Editing a nanobody against a TfoX C-terminal domain

The target, a TfoX C-terminal domain-containing protein from Bacillota: MVELSELPNIGKVLEQELINTGTRTPTELRNVGSKAAFLRIWENDHTACLSKLCALEGAIKGIRWHDLDETKKMELKSFYQTL

The starting binder, a 126-residue nanobody: QVQLQESGGGLVQAGGSLRLSCAASERLNELISVGWFRQGPGKEREFAAAILLYRDTTYYADSVKGRFTISRDNDKNTVYLQMNSLKPDDTAVYYCAATTGYSRDKYPREDYYDYWGQGTQVTVSS

A model of the two together, with the target as the first chain:
Amino acid sequence: MVELSELPNIGKVLEQELINTGTRTPTELRNVGSKAAFLRIWENDHTACLSKLCALEGAIKGIRWHDLDETKKMELKSFYQTL
Amino acid sequence: QVQLQESGGGLVQAGGSLRLSCAASERLNELISVGWFRQGPGKEREFAAAILLYRDTTYYADSVKGRFTISRDNDKNTVYLQMNSLKPDDTAVYYCAATTGYSRDKYPREDYYDYWGQGTQVTVSS
């Protein structure tokens, strides 16, 4: 059984935030995508920031969020700025 | 870049049903919302139905509420519009629209959607 907090960038707090908003497993996170999972959290907690969105994308890709390519980082930033 | 292709339009008798399909070139989890808009003869394009894909929250124009149902199939990258109890006034070109951004102020207005299909004709006869 693989837990969310076993993915890169996801600690116990973010794991609980994901579970509380309906994303319970790594497979579910990959299926819904970083933007959807982030929006579910952000709707409950507007202090959720861009770094959390990037953490989720990195977790889906299996890498540290600092290692996301620049195109993806810009895409996520643009999405975040629309909120 | 998101490309959208509508299908399922056609001619149907009043009281009948049609299901429209909107196939997306991206996985649906890359989209935030898909909407259906329609333009009847001599009329401006108007909102019909929309879905926020991240929550499956739906919104319907009053003129179609209770008769139309929007749904999705992630495996096929497709959003559907089930249209029941069709009336001659439902005759229109139906457009699928999508966006990858989020804006509470614009949802589900026409200017919220960045990507548009070519439209499919629905004709409801008396």

The site is a mostly helical face of the target, where hydrophobic Leu39, Phe79 and Leu83 lie among charged Lys35, Arg40, Glu43 and Glu75. Numbering is sequential along each chain, not by an antibody scheme. Every structure and binding effect here is computed, not measured. Each variant is built on and compared with the incumbent, the best design so far.

In the binder's CDR2, Tyr54 rests on target Ala36, Leu39 and Glu43 and hydrogen-bonds to Arg40 and Glu43, while Arg55 forms a salt bridge with Glu43. In CDR3, Gly101 grazes target Thr82. How would you characterise the predicted outcome of Tyr54Asn + Arg55Leu + Gly101Arg? Greatly impaired binding, with no reliable pose. Losing a ring and a charge together may explain it, though no edit is isolated.

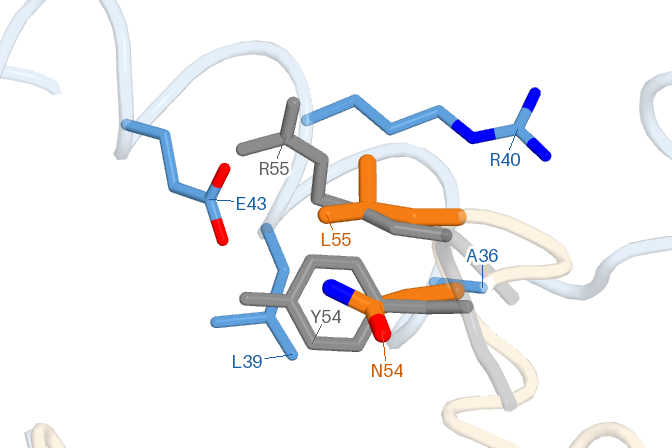
Tyr54Asn and Arg55Leu near target Leu39, Arg40 and Glu43, with old side chains gray, new ones orange and target residues blue. These views use one predicted model apiece and draw its polar contacts as dashes; the text counts only contacts that most of the models share.

Binder Tyr102, in CDR3, lies against target Leu39 and Leu83, and its backbone hydrogen-bonds to Thr82. After Tyr102Ala, is binding predicted to be more or less avid? Less avid, it seems, and the pose becomes uncertain. A methyl group probably cannot cover those leucines as a ring does.

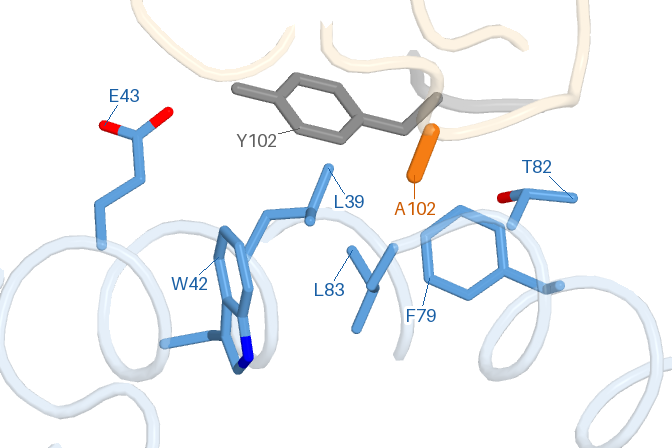
Tyr102Ala near target Leu39, Trp42 and Leu83.

Binder Asn29, in CDR1, hydrogen-bonds to the backbone of target Arg30 and Asn31 and touches Val32. Thr57 in CDR2 has no lasting contact, and Gly101 grazes target Thr82. Suppose Asn29Gly + Thr57Glu + Gly101Ser were introduced: what would happen to predicted binding? It would likely improve, and this becomes the incumbent. The new residues hardly touch the target, but binder Tyr102 and Arg104 now reach its Glu43, the latter through a salt bridge. The loops may have resettled, though no single edit can take the credit.

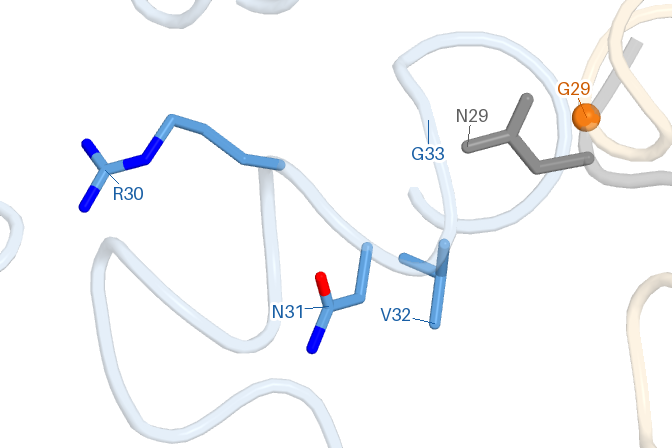
Asn29Gly near target Arg30, Asn31 and Val32.

Binder Lys106, in CDR3, makes no lasting target contact. Is predicted binding enhanced by Lys106Gly? No, diminished. The glycine makes none either, but binder Arg104 loses its salt bridge to target Glu43, suggesting an indirect effect on loop shape.

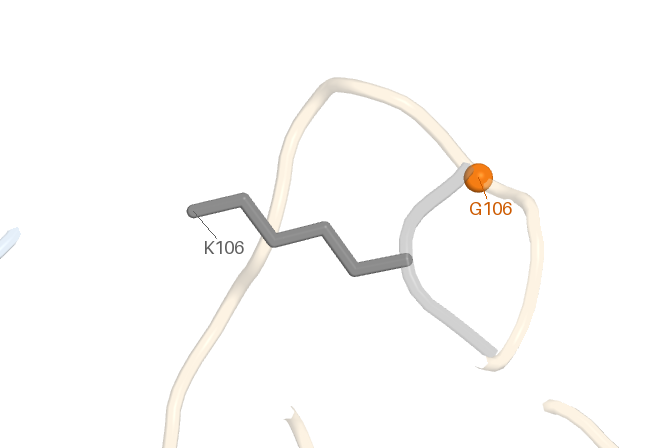
Lys106Gly, with the old binder laid onto the new pose and no target residue close enough to draw.

Binder Glu30, in CDR1, pairs with target Lys35 but sits near the like-charged Glu75. Tyr54 covers target Ala36, Leu39 and Glu43, while Tyr102 covers Leu39, Trp42, Glu43 and Leu83. Does modelled binding survive Glu30Met + Tyr54His + Tyr102Trp intact? No, it weakens sharply, leaving no dependable pose. Both tyrosines hydrogen-bonded to Glu43, so other rings may be poor substitutes, but the lost Glu30 charge could also matter.

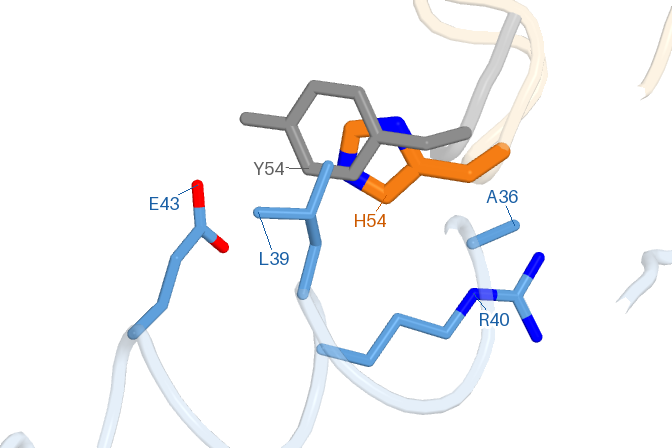
Tyr54His laid onto the earlier pose, near target Ala36, Leu39 and Glu43.

Binder Glu30 still lies between an attractive target Lys35 and a repulsive Glu75. Is Glu30Tyr predicted to improve on the incumbent? No, it is a step backward. The tyrosine finds no stable contact, so the salt bridge is apparently surrendered for nothing.

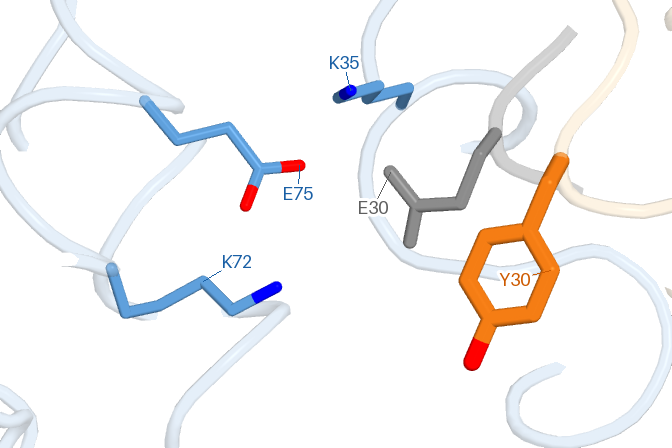
Glu30Tyr near target Lys35, Lys72 and Glu75.

Binder Gly29 skims target Val32 and Lys35, Glu30 pairs with Lys35, and Arg55 pairs with Glu43. What is the predicted outcome of Gly29Asp + Glu30Trp + Arg55His? Severely impaired binding, without a credible pose. Removing the binder's side of two salt bridges is a plausible cause, since histidine is mostly neutral.

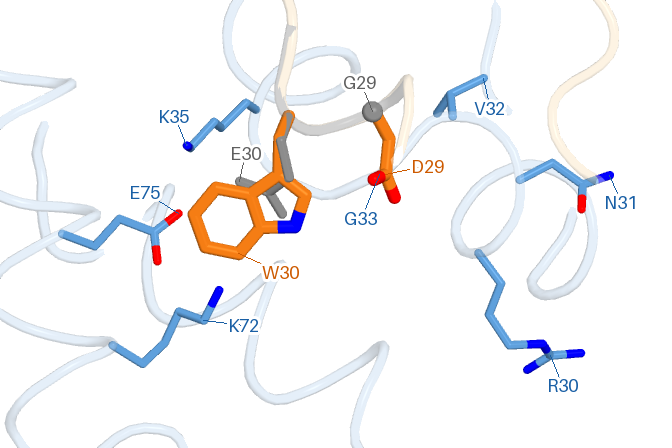
Gly29Asp and Glu30Trp laid onto the earlier pose, near target Val32, Lys35 and Glu75.

Binder Arg55 and Tyr102 both engage target Glu43, and Thr100 in CDR3 brushes Phe79. After Arg55Pro + Thr100Val + Tyr102Val, does the modelled binder hold more or less avidly? Far less avidly, it seems, and it cannot be placed reliably. Proline lacks charge and restricts the backbone, while valine offers neither ring nor hydroxyl at 102; either could be responsible.

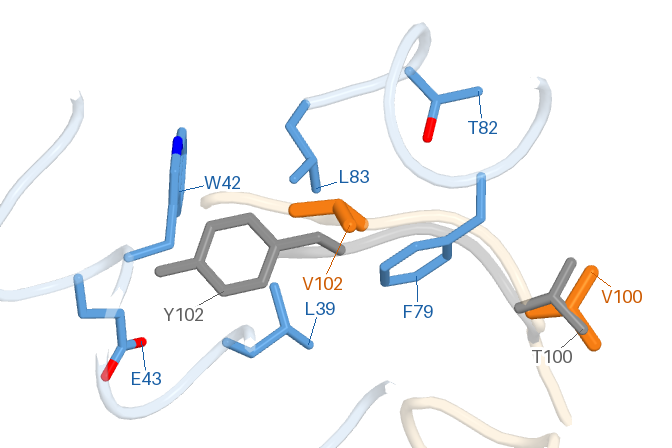
Thr100Val and Tyr102Val laid onto the earlier pose, near target Leu39, Glu43 and Phe79.

Binder Arg55 and Arg104 each form a salt bridge with target Glu43, and Thr100 brushes Phe79. What would Arg55Lys + Thr100Ser + Arg104His do to predicted binding? Probably little at all, so the incumbent stays. Lys55 keeps its bridge, Ser100 still brushes Phe79, and His104 only grazes Glu43. One positive partner for that glutamate may suffice.

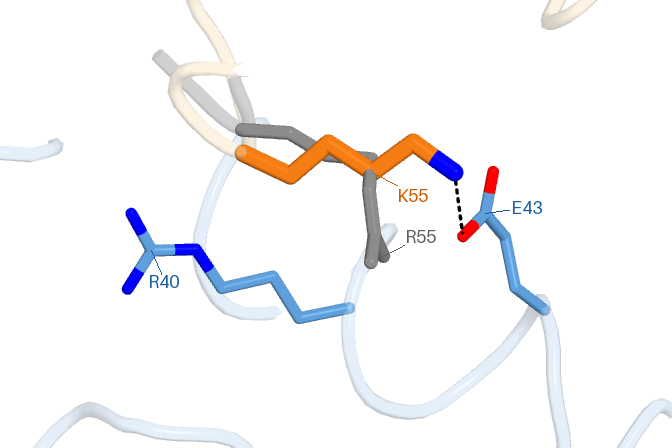
Arg55Lys near target Arg40 and Glu43.

Binder Thr100 has only its faint contact with target Phe79. Is predicted binding enhanced by Thr100Ile? No, essentially unaltered, and the edit is not kept. Isoleucine touches Phe79 just as lightly, so its extra hydrophobic surface probably goes unused.

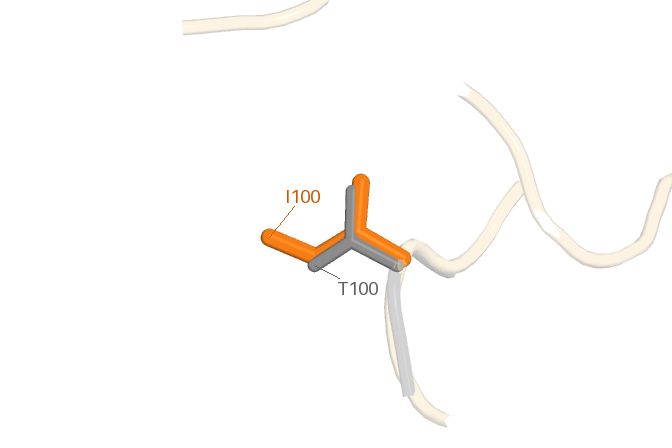
Thr100Ile, with no target residue close enough to draw.

Binder Glu30 pairs with target Lys35, Arg55 pairs with Glu43, and Tyr102 sits among Leu39, Trp42 and Leu83. Does computed binding survive Glu30Tyr + Arg55Lys + Tyr102His intact? No, it weakens greatly, and no trustworthy pose emerges. Lysine was tolerated earlier, so suspicion falls on Tyr30, already costly alone, and the smaller, more polar ring of His102.

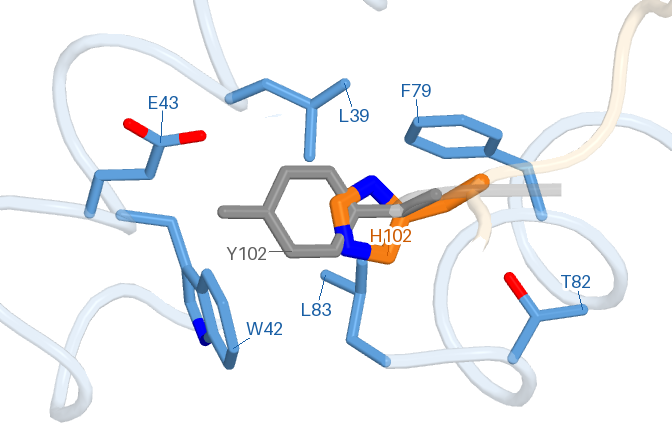
Tyr102His near target Leu39, Trp42, Glu43 and Leu83.

Binder Gly29 skims target Val32 and Lys35, while Glu30 and Tyr102 hold the same contacts as before. Is Gly29Lys + Glu30Tyr + Tyr102His predicted to beat the incumbent? No, it is a long step backward, again without a reliable pose. The two edits shared with the previous variant are the likeliest cause, though Lys29 might also be repelled by target Lys35.

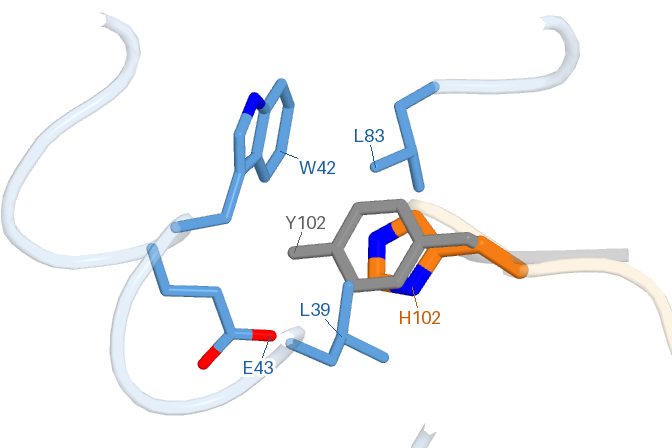
Tyr102His near target Leu39, Trp42, Glu43 and Leu83.

Binder Glu30 pairs with target Lys35 near Glu75, whereas Leu31 in CDR1 and Leu53 in CDR2 have no lasting target contact. How would you characterise the predicted outcome of Glu30Tyr + Leu31Phe + Leu53Phe? Improved binding, making this the incumbent. Tyr30 now rests on target Glu75, and the Phe53 backbone hydrogen-bonds to Arg40, while Phe31 makes no steady contact. Binder Ile32 gains target Lys35 and Leu39, and binder Asp56 pairs with Arg40, although Tyr54 loses its hydrogen bond to Glu43. Since Glu30Tyr alone was harmful, one or both phenylalanines probably reposition the loops to suit it.

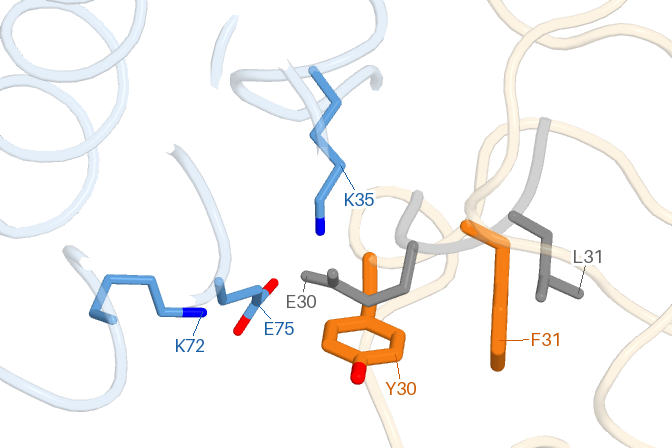
Glu30Tyr and Leu31Phe near target Lys35, Lys72 and Glu75.

Binder Arg55 retains its salt bridge to target Glu43. After Arg55Thr, is binding expected to be more or less avid? Less avid, it seems. Threonine makes no lasting contact, and binder Phe53 loses its hydrogen bond to target Arg40. A long, positive side chain probably both reaches the glutamate and steadies CDR2.

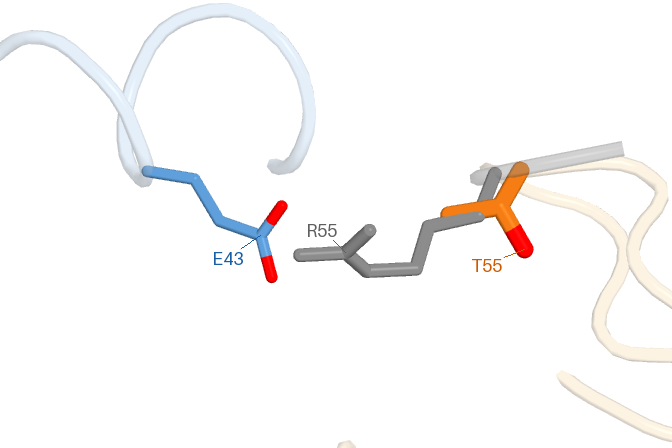
Arg55Thr near target Glu43.

Binder Lys106 has no steady contact in this incumbent either. Suppose Lys106Gly were introduced now: what would happen to predicted binding? It would likely improve, and the variant becomes the incumbent. Gly106 stays clear of the target, while binder Tyr54 and Asp56 lose their bonds to target Arg40, and binder Arg104 its bridge to Glu43. These contacts do not explain the gain, but the edit's effect evidently depends on the surrounding sequence.

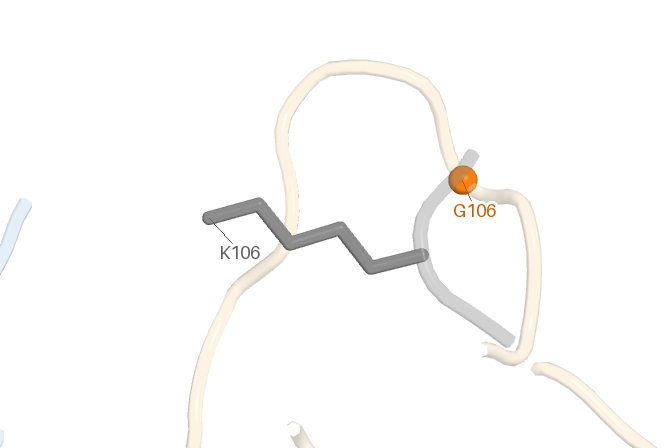
Lys106Gly, with the old binder laid onto the new pose and no target residue within drawing range.

Binder Asp56 now just grazes target Arg40, and Arg104 grazes Trp42 and His46, while Tyr102 keeps its hydrophobic seat and hydrogen bond to Glu43. Is predicted binding enhanced by Asp56Ile + Tyr102Asn + Arg104Tyr? No, heavily diminished, with no convincing pose. Small, polar Asn102 is the main suspect, as the other two positions contributed little contact.

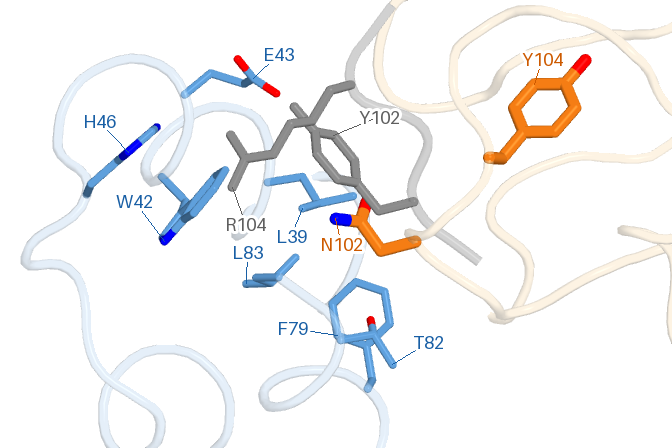
Tyr102Asn and Arg104Tyr near target Leu39, Trp42, Glu43 and His46.

Binder Tyr54 covers target Ala36, Leu39 and Glu43, Arg55 pairs with Glu43, and Asp56 grazes Arg40. Does modelled binding survive Tyr54Leu + Arg55Ile + Asp56Glu intact? No, it weakens drastically, and the pose is unresolved. Aliphatic side chains probably replace neither the flat ring nor the charge.

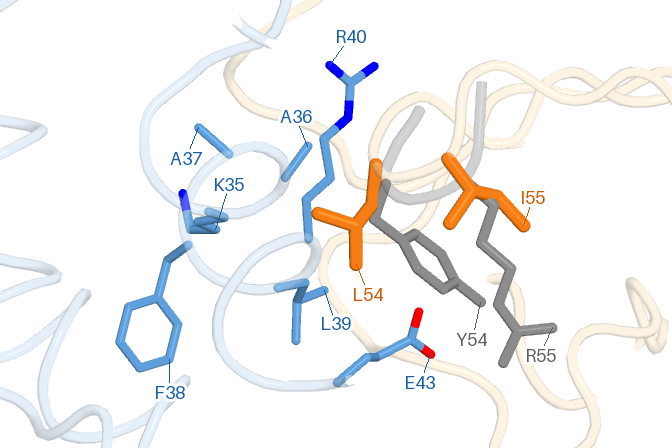
Tyr54Leu and Arg55Ile laid onto the earlier pose, near target Ala36, Leu39 and Glu43.

In CDR1, binder Arg27 brushes target Arg30, and Gly29 skims target Asn31 through Ser34. The backbone of binder Phe53 hydrogen-bonds to target Arg40. Is Arg27Lys + Gly29Ala + Phe53Tyr predicted to improve on the incumbent? No, it is a large step backward, with no dependable pose. The contacts do not explain why such conservative edits cost so much.

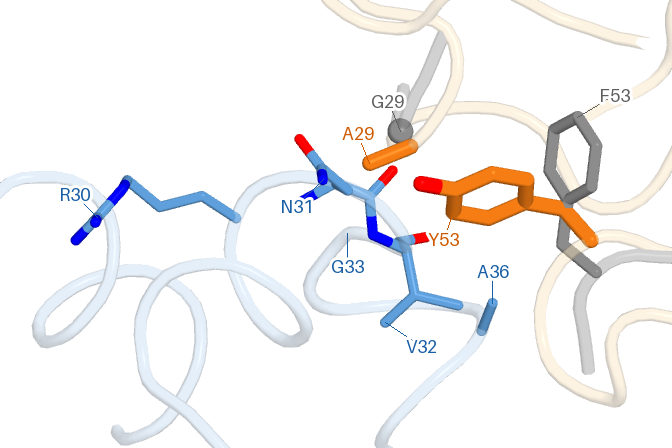
Gly29Ala and Phe53Tyr laid onto the earlier pose, near target Asn31, Val32 and Ala36.

The best design carries Asn29Gly + Glu30Tyr + Leu31Phe + Leu53Phe + Thr57Glu + Gly101Ser + Lys106Gly. It is predicted to bind far better than the start, through a confidently modelled interface.

Its sequence: QVQLQESGGGLVQAGGSLRLSCAASERLGYFISVGWFRQGPGKEREFAAAILFYRDETYYADSVKGRFTISRDNDKNTVYLQMNSLKPDDTAVYYCAATTSYSRDGYPREDYYDYWGQGTQVTVSS

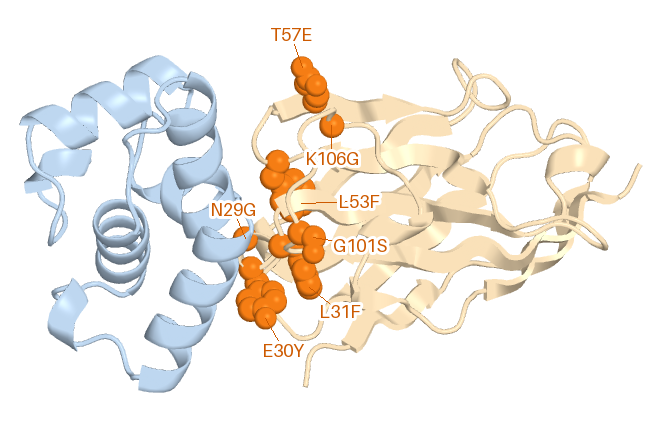
The final complex, with the target pale blue, the binder pale orange and side chains that differ from the start as orange spheres.

For this target, the predictions favor hydrophobic cover around its Leu39 and a positive partner for its Glu43. Binder Tyr102 lies on target Leu39, Trp42 and Leu83 and hydrogen-bonds to Glu43. Binder Tyr54 covers target Ala36, Leu39 and Glu43, and binder Ile32 spans Lys35, Ala36, Leu39 and Phe79. Position 55 wants arginine, or possibly lysine. Binder Tyr30, against target Glu75 and Lys35, is favored only alongside the phenylalanine edits at 31 and 53, and Gly106 only in that later background. Binder positions 100 and 104 appear more forgiving.

The predictions argue against removing the charge at 55 or replacing either central tyrosine, although Tyr54 was never edited alone. They also caution against judging an edit solely by its own contacts, or assuming that its effect carries over between designs.